Editing a minibinder against a winged helix-turn-helix domain-containing protein

The target is a winged helix-turn-helix domain-containing protein, or one domain of it: MKKTHKNRLVDYLSKHGSITSLEAIRDLGNTRLSATIHTLRHHDKYIIYSDMVEVENRFGGTTKVARYFADKNPISGELRKTIF

The starting binder: EPLTPEDLFAYRAAKKLVKVMKKVKKKGKFSDDEIDNAKNAIAAIVRRNPKKGDALRGSLKWLKKAIRGKGLSKKEAKKLIKKLKKAVKKLLQ

Modelled complex:
Amino acid sequence: MKKTHKNRLVDYLSKHGSITSLEAIRDLGNTRLSATIHTLRHHDKYIIYSDMVEVENRFGGTTKVARYFADKNPISGELRKTIF
Amino acid sequence: EPLTPEDLFAYRAAKKLVKVMKKVKKKGKFSDDEIDNAKNAIAAIVRRNPKKGDALRGSLKWLKKAIRGKGLSKKEAKKLIKKLKKAVKKLLQ
């Protein structure tokens, strides 16, 4: 088995297609999502891009967080890799 | 015709790539994160829709130039943005 955080993130992205740091902490116990994404992009060559999204705070305002989107087979969930 | 999930992913990636290109055209250089986003967005477009992605293959020359640290001129960035907008439009058809 590879690194626990890496395997958890791959499984999450296979199911859900995207993730924020808030979701990574809550669901995967990962407080260093950007580092794990860097590994997936550069060591495993997964196709992952990011965009800033707004999420609601408890008082009706919003906070901007990065959401990472993974390219995957929509049926199997298998993450796709770049040839670049 | 409705977009497939793969077309929708490529559409969103293309819009993000346009946004990134607009941010960096003045400075002529990409950060490592911007290069990663641009590279992965193009890969997603080309992989999911080879026919619709062909408009972006000619733009790989400019992306490779930016990756090698030379950046893009304002003219080159404008051409890339135009090609990306055209590719996005084709994905909606």

Every structure and outcome here is a computed prediction, and none rests on a binding measurement.

1. Q: What happens when the binder takes R12E in helix 1, with D36P and A43V in helix 2? A: Predicted affinity is lower than for the starting design, and the variant cannot be placed reliably on the target. Binder R12 only grazes target Y49, but D36 hydrogen-bonds to target H42, and A43 nestles against target I47 and F84. Proline cannot keep that bond and tends to disrupt helices, while valine needs more room than alanine. Either could contribute.

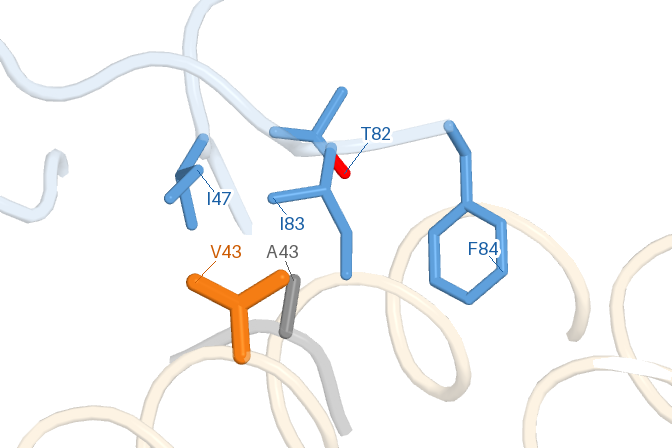
Binder edit A43V near target I47, T82, I83 and F84, with the old side chain gray, the new one orange and target residues blue. Each close-up shows one of several predicted models, with close polar atoms joined by dashes; the discussion ignores those that don't recur across predictions.

2. Q: How does D36A fare on its own? A: It lowers predicted affinity, leaving no dependable model of the complex. Binder D36 lies against R41 and hydrogen-bonds to H42, both in a target helix. Alanine suits a helix well but offers neither a hydrogen-bonding side chain nor a negative charge, so the loss suggests that this basic patch favors the carboxylate.

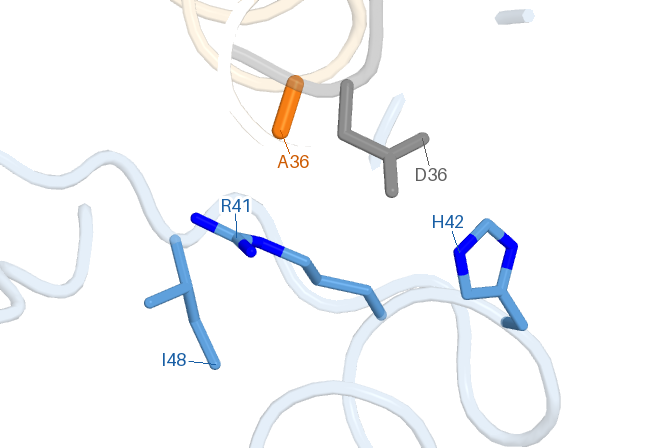
Binder edit D36A beside target R41, H42 and I48.

3. Q: What follows from combining A13L, N40D and A43L? A: Predicted affinity is lower, and the binding arrangement becomes uncertain. Binder A13 faces target Y49 and A43 faces target I47 and F84, so leucine may crowd either site. Binder N40 rests on target I47 and I48 and hydrogen-bonds to the I48 backbone. Aspartate would put a charge against those hydrophobic residues and give up the amide's ability to donate a bond.

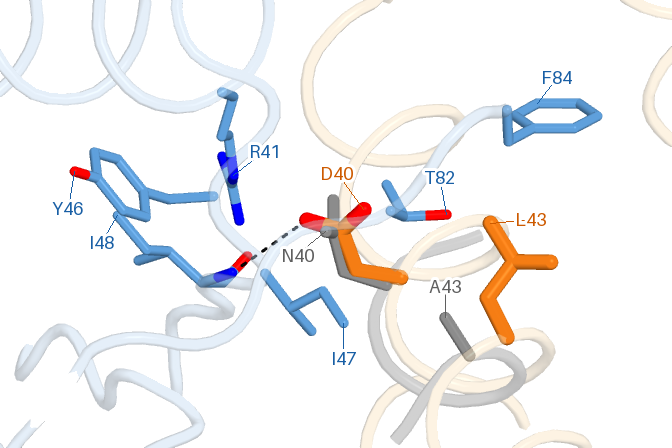
Binder edits N40D and A43L with target R41, Y46, I47, I48, T82 and F84.

4. Q: What do R12K, A43R and R47E do together? A: The variant has lower predicted affinity and no trustworthy docked structure. R12K keeps the charge at a marginal contact with target Y49. A43R brings a long, charged chain to the hydrophobic target pair I47 and F84. Binder R47 leans on target R80, where glutamate might seem an attractive partner, but any such benefit fails to show in this combination.

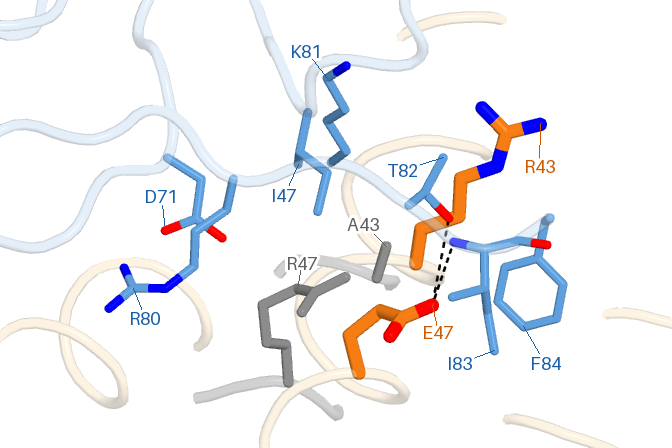
Binder edits A43R and R47E near target I47, D71, R80, T82 and F84.

5. Q: What is the effect of E6A in helix 1, with A44L and R47L in helix 2? A: Predicted affinity comes out lower, with the binder's position unresolved. E6A removes the binder's salt bridge to R80 in a target loop, and R47L replaces another neighbor of that arginine. Binder A44 only brushes target I47 and D71, but that need not mean leucine has room. The three effects cannot be separated.

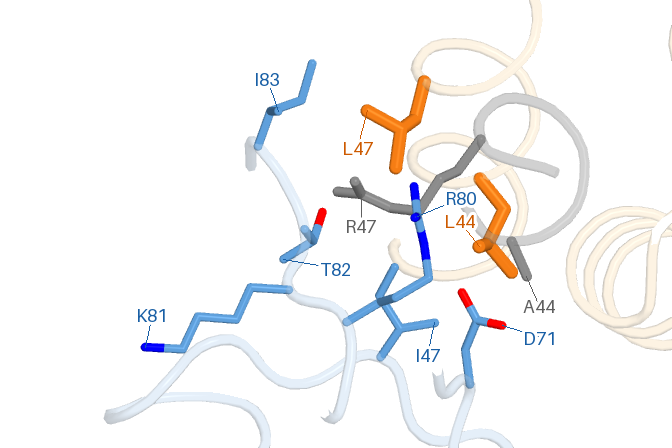
Binder edits R47L and A44L near target I47, D71, R80 and T82.

6. Q: How does helix 2 respond to N37S, K39S and R47G? A: Predicted affinity is far lower, and no convincing complex emerges. Binder N37 hydrogen-bonds to target R41 and S50, including the S50 backbone, and lies against target Y49. Serine may be too short to span these partners. Binder K39 has only a glancing contact with target F84, while R47G removes the side chain beside target R80 and may loosen the helix.

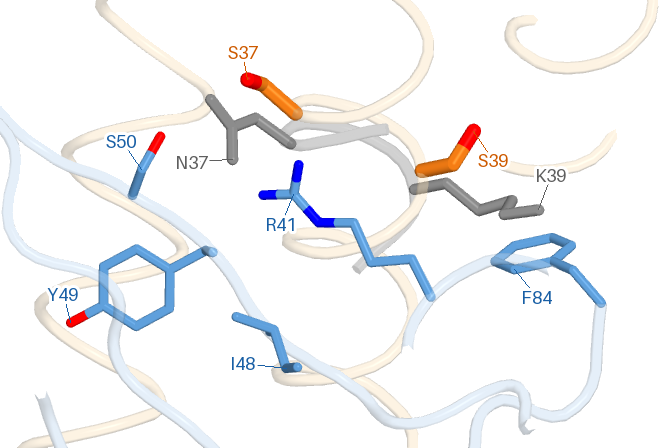
Binder edits N37S and K39S with target R41, I48, Y49, S50 and F84.

7. Q: What comes of A13G in helix 1, with A38V and N40H in helix 2? A: Predicted affinity is higher, making this the best design so far, and all three edits carry forward. Binder H40 keeps asparagine's contacts with target I47 and I48, and adds contact with target R41 and a hydrogen bond to the target Y46 backbone. Binder G13 trades alanine's side-chain contact for a backbone hydrogen bond to target Y49. Binder F9 gains a backbone bond to the same tyrosine, and binder R12 settles against target Y49 and F69. Binder position 38 stays out of the interface. Removing a methyl group may let helix 1 sit closer while histidine reaches more of the target, though neither edit is tested alone.

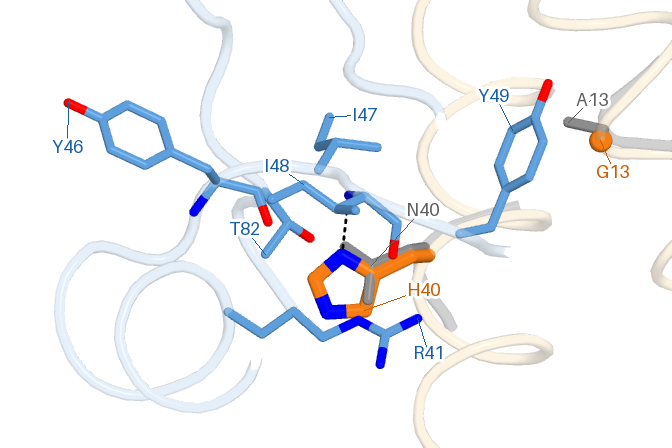
Binder edits N40H and A13G with target R41, Y46, I47, I48 and Y49.

8. Q: What happens with F9W, G13A and N37Q? A: Against the new best design, predicted affinity is far lower, and the complex cannot be modelled with confidence. Binder F9 sits among target I47, Y49, F69, A70 and D71, where tryptophan may be too bulky. G13A restores a methyl group beside target Y49, and N37Q lengthens the amide that bonds to target R41 and S50. Each enlarges a residue in close contact, so crowding is a plausible cause.

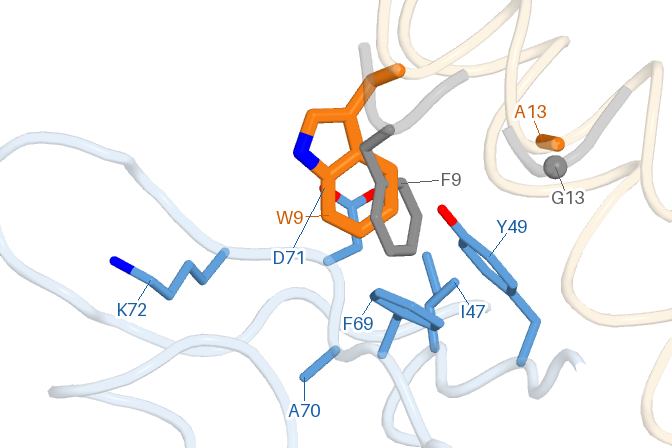
Binder edits F9W and G13A near target I47, Y49, F69, A70 and D71.

9. Q: How does a variant with D36T, K39F and R47D compare? A: Its predicted affinity is much lower, and its placement is unreliable. Threonine removes the binder's negative charge near target R41 and H42. Binder K39 now rests on target F84 and hydrogen-bonds to its backbone, a bond that a phenylalanine side chain cannot make. Binder R47 now forms a salt bridge with target D71, which aspartate could turn into repulsion, even though it would complement nearby target R80.

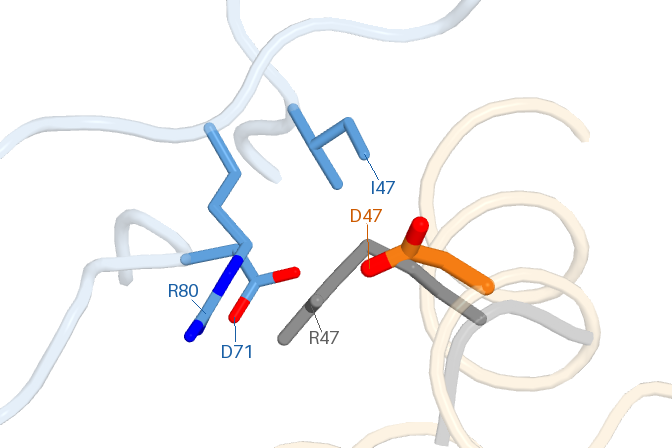
Binder edit R47D with target I47, D71 and R80.

10. Q: What do E6T, R12E and K39R bring? A: They bring far lower predicted affinity, with no clear bound arrangement. Binder E6 touches target P74 and pairs with target R80, a salt bridge that threonine cannot form. Binder R12 lies on target Y49 and F69, and glutamate is shorter and generally less suited to aromatic faces. K39R keeps the charge but changes the group that bonds to the target F84 backbone. Any of these could matter.

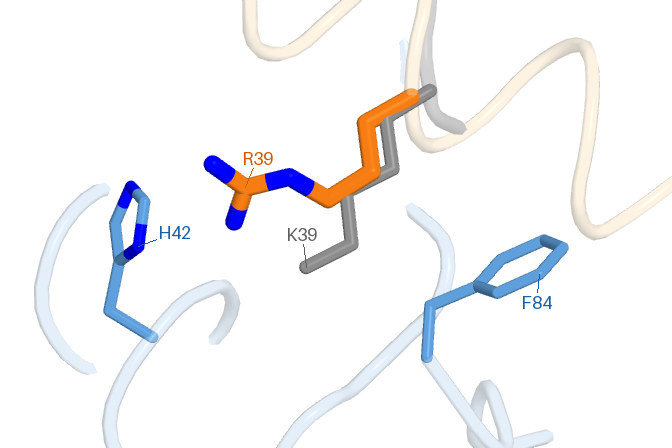
Binder edit K39R near target H42 and F84.

11. Q: What does I67V, in helix 3, do alone? A: Predicted affinity is lower. Neither isoleucine nor valine at this binder position keeps in contact with the target, so the contacts do not explain the result. Losing a methyl group might alter how the binder's own helices fit together.

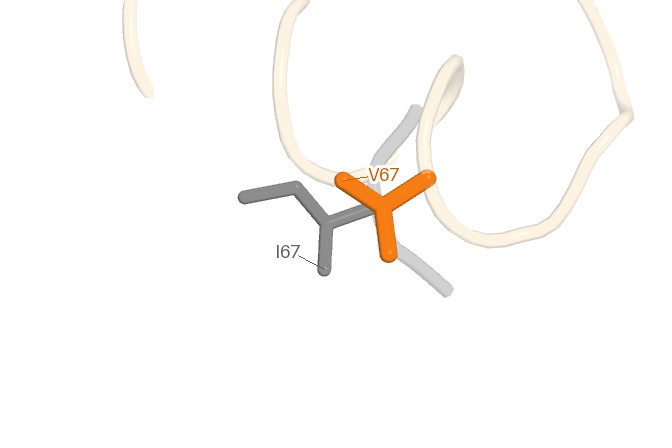
Binder edit I67V, with no target residue near enough to be drawn.

12. Q: And A43I alone? A: This edit leaves predicted affinity far lower, without a credible docked structure. Binder A43 meets target I47 and F84, and isoleucine would match their hydrophobic character. The likely problem is its bulky, branched shape. That reading fits the earlier variants with valine, leucine or arginine here, and this time no other edit shares responsibility.

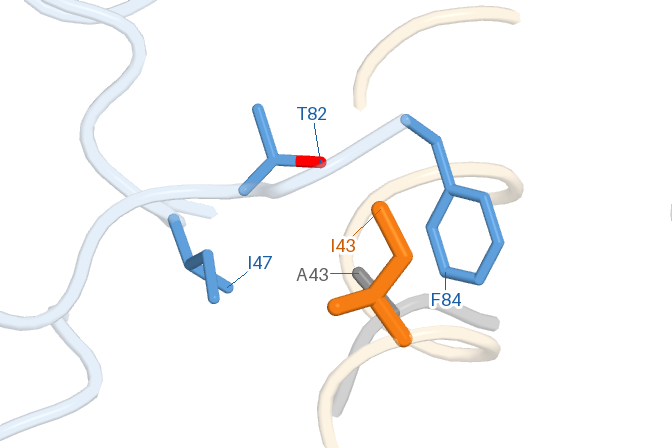
Binder edit A43I with target I47, T82 and F84.

13. Q: What happens when I67V is combined with D7E and V20I in helix 1? A: Predicted affinity is higher, and the variant becomes the best design so far, keeping all three edits. None of these positions makes a lasting target contact before or after. Elsewhere, binder E6 moves near the like-charged target D71, binder P5 leaves target P74, and binder R47 loses its salt bridge to target D71. These shifts do not account for the gain. Since I67V alone lowers predicted affinity, the benefit presumably involves one or both helix 1 edits, perhaps through the binder's own fold.

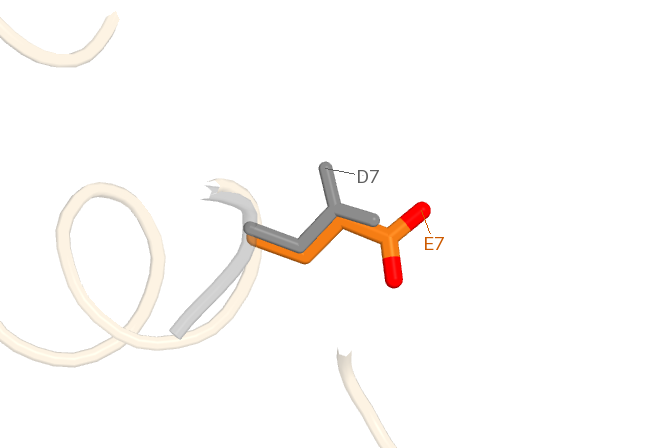
Binder edit D7E, with no target residue within drawing range.

14. Q: What does F9M do by itself? A: The result is higher predicted affinity, so M9 joins the best design so far. Methionine keeps the contacts with target Y49, F69, A70 and D71 and the backbone hydrogen bond to Y49, giving up only target I47. Binder A41 and A44 now reach target Y49, and binder K16 hydrogen-bonds to the target S50 backbone, while binder A43 and L60 lose touch with target F84. A slimmer, flexible hydrophobic chain may let both helices settle more closely around the tyrosine.

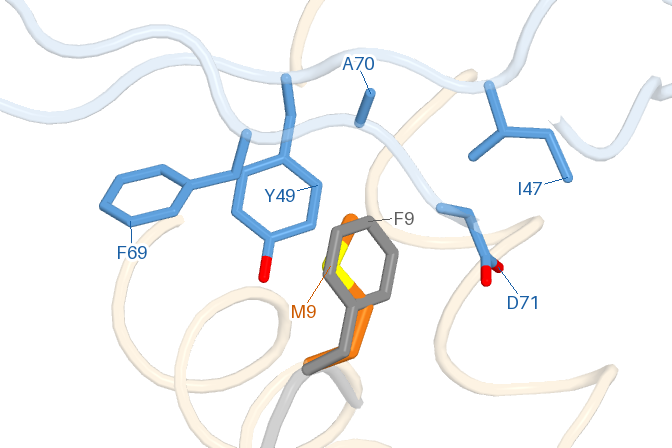
Binder edit F9M among target I47, Y49, F69, A70 and D71.

15. Q: How do M9L, N37D and K39E fare? A: Predicted affinity is far lower than for the M9 design, and the binding mode is undetermined. Leucine stays hydrophobic but branches where methionine fits against target Y49 and F69. N37D removes the amide's hydrogen-bond donor from the network with target R41 and S50. K39E reverses the binder's charge beside target F84, the last residue of the sequence shown. No single edit can be blamed.

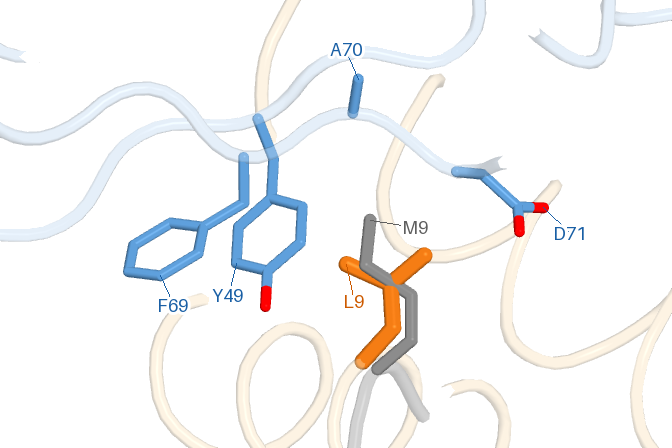
Binder edit M9L with target Y49, F69, A70 and D71.

16. Q: What is the effect of R48E, in helix 2? A: On its own it makes predicted affinity much lower, and the model finds no secure placement. Binder R48 forms a salt bridge with target D71 while lying near the like-charged target R80. Glutamate would swap that attraction and repulsion. The outcome suggests that pairing with D71 matters more than avoiding R80.

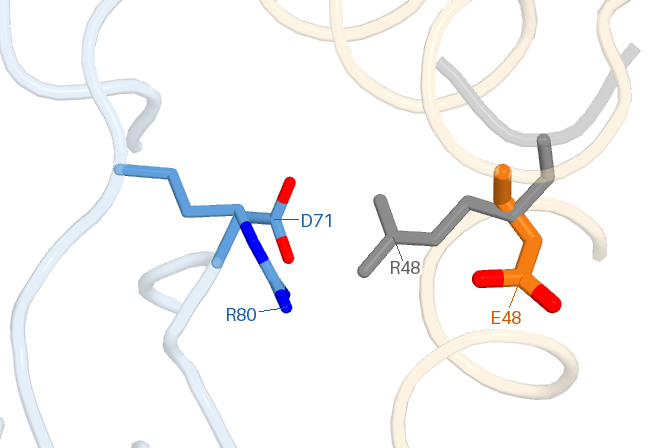
Binder edit R48E near target D71 and R80.

17. Q: What follows from M9E, G13A and H40N? A: Predicted affinity is far lower, with no well-defined complex. M9E puts a negative charge against target Y49 and F69, close to the acidic target D71. The other two edits restore starting residues: alanine may crowd the approach to target Y49, and asparagine may lose histidine's reach to target R41 and the Y46 backbone. Both are compatible with a modelled complex in the starting design, which casts suspicion on glutamate without isolating it.

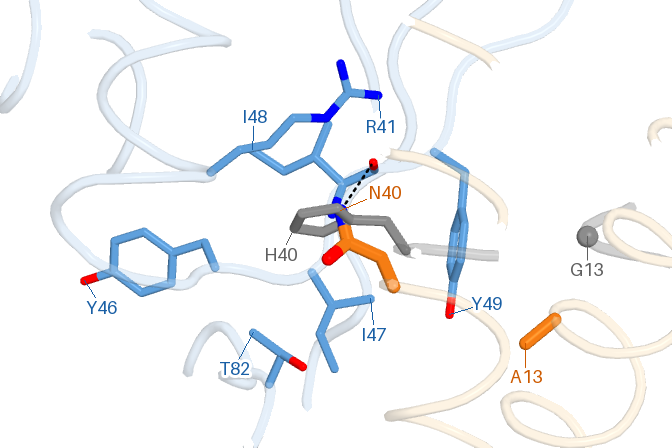
Binder edits H40N and G13A with target R41, Y46, I47, I48 and Y49.

18. Q: What about M9N, K16H and H40W? A: The variant shows much lower predicted affinity and cannot be docked with any certainty. Asparagine offers less hydrophobic surface to target Y49 and F69. Binder K16 forms a salt bridge with target D51 and bonds to the target S50 backbone, roles that a shorter, mostly neutral histidine may not fill. Tryptophan is probably too large to reproduce binder H40's bonds to the backbone of target Y46 and I48.

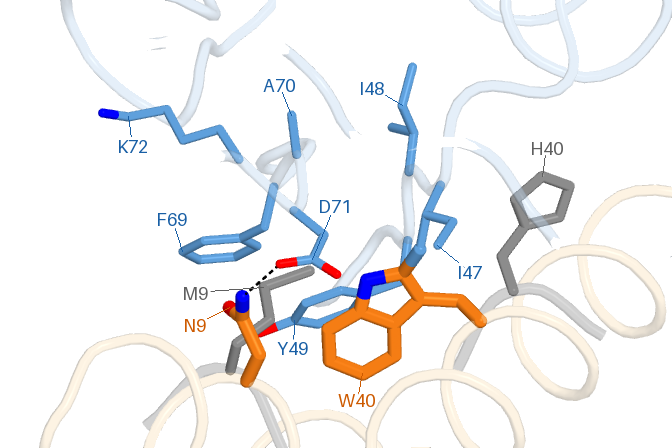
Binder edits H40W and M9N near target I47, I48, Y49, F69 and D71.

19. Q: What do K39R, A41T and A43E do in helix 2? A: Predicted affinity is far lower, and the bound structure is again in doubt. K39R alters the binder side chain resting on target F84. A41T adds a branched, polar group against target Y49, and A43E places a larger, charged one against target I47. Crowding at the two alanine sites is plausible, although the edits are not tested separately.

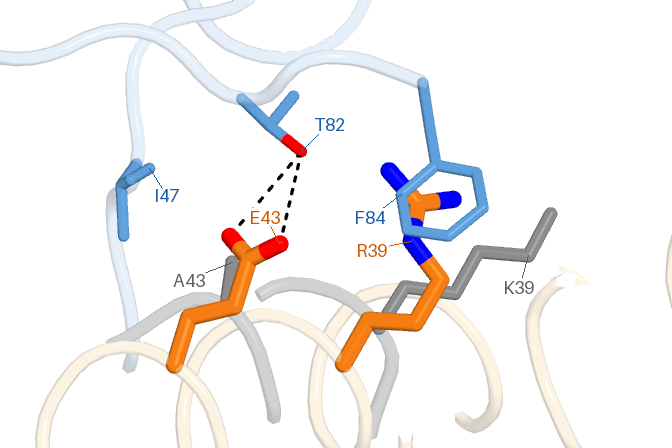
Binder edits A43E and K39R with target I47, T82 and F84.

The best design overall is variant 14, which carries D7E, F9M, A13G, V20I, A38V, N40H and I67V. Its predicted affinity is far higher than the starting design's, and its interface is modelled with confidence.

Its sequence: EPLTPEELMAYRGAKKLVKIMKKVKKKGKFSDDEIDNVKHAIAAIVRRNPKKGDALRGSLKWLKKAVRGKGLSKKEAKKLIKKLKKAVKKLLQ

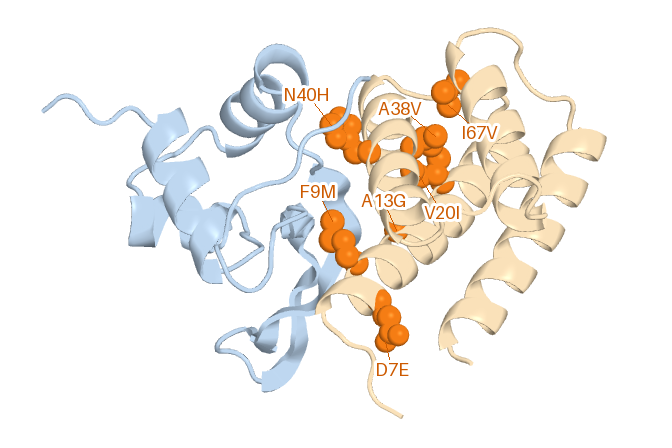
The whole final complex, with the target pale blue, the binder pale orange and side chains that differ from the start as orange spheres.

What does this target want from a binder? The predictions favor a close fit around Y49, on a target strand. Binder position 9 does best with flexible, hydrophobic methionine, alongside R12 lying on the aromatic rings and small residues at G13, A41 and A44. Binder position 43, against target I47, favors alanine too. Along the same stretch of target, binder H40 and N37 supply hydrogen bonds to the backbone, with H40 and G13 supported as part of a joint change.

Around this center, the predictions favor complementary charges: binder D33 and D36 at target R41 and H42, binder K16 and K19 at target D51, binder E6 at target R80, and binder R48 at target D71. Binder K39 and K64 cover target F84. Single edits argue most directly against adding bulk at binder position 43, removing the carboxylate at 36 and reversing the charge at 48. Combined edits also caution against polar residues at 9 and replacements for N37. Conservative edits away from the interface can move predicted affinity either way, and are best judged in the combination in which they will be used.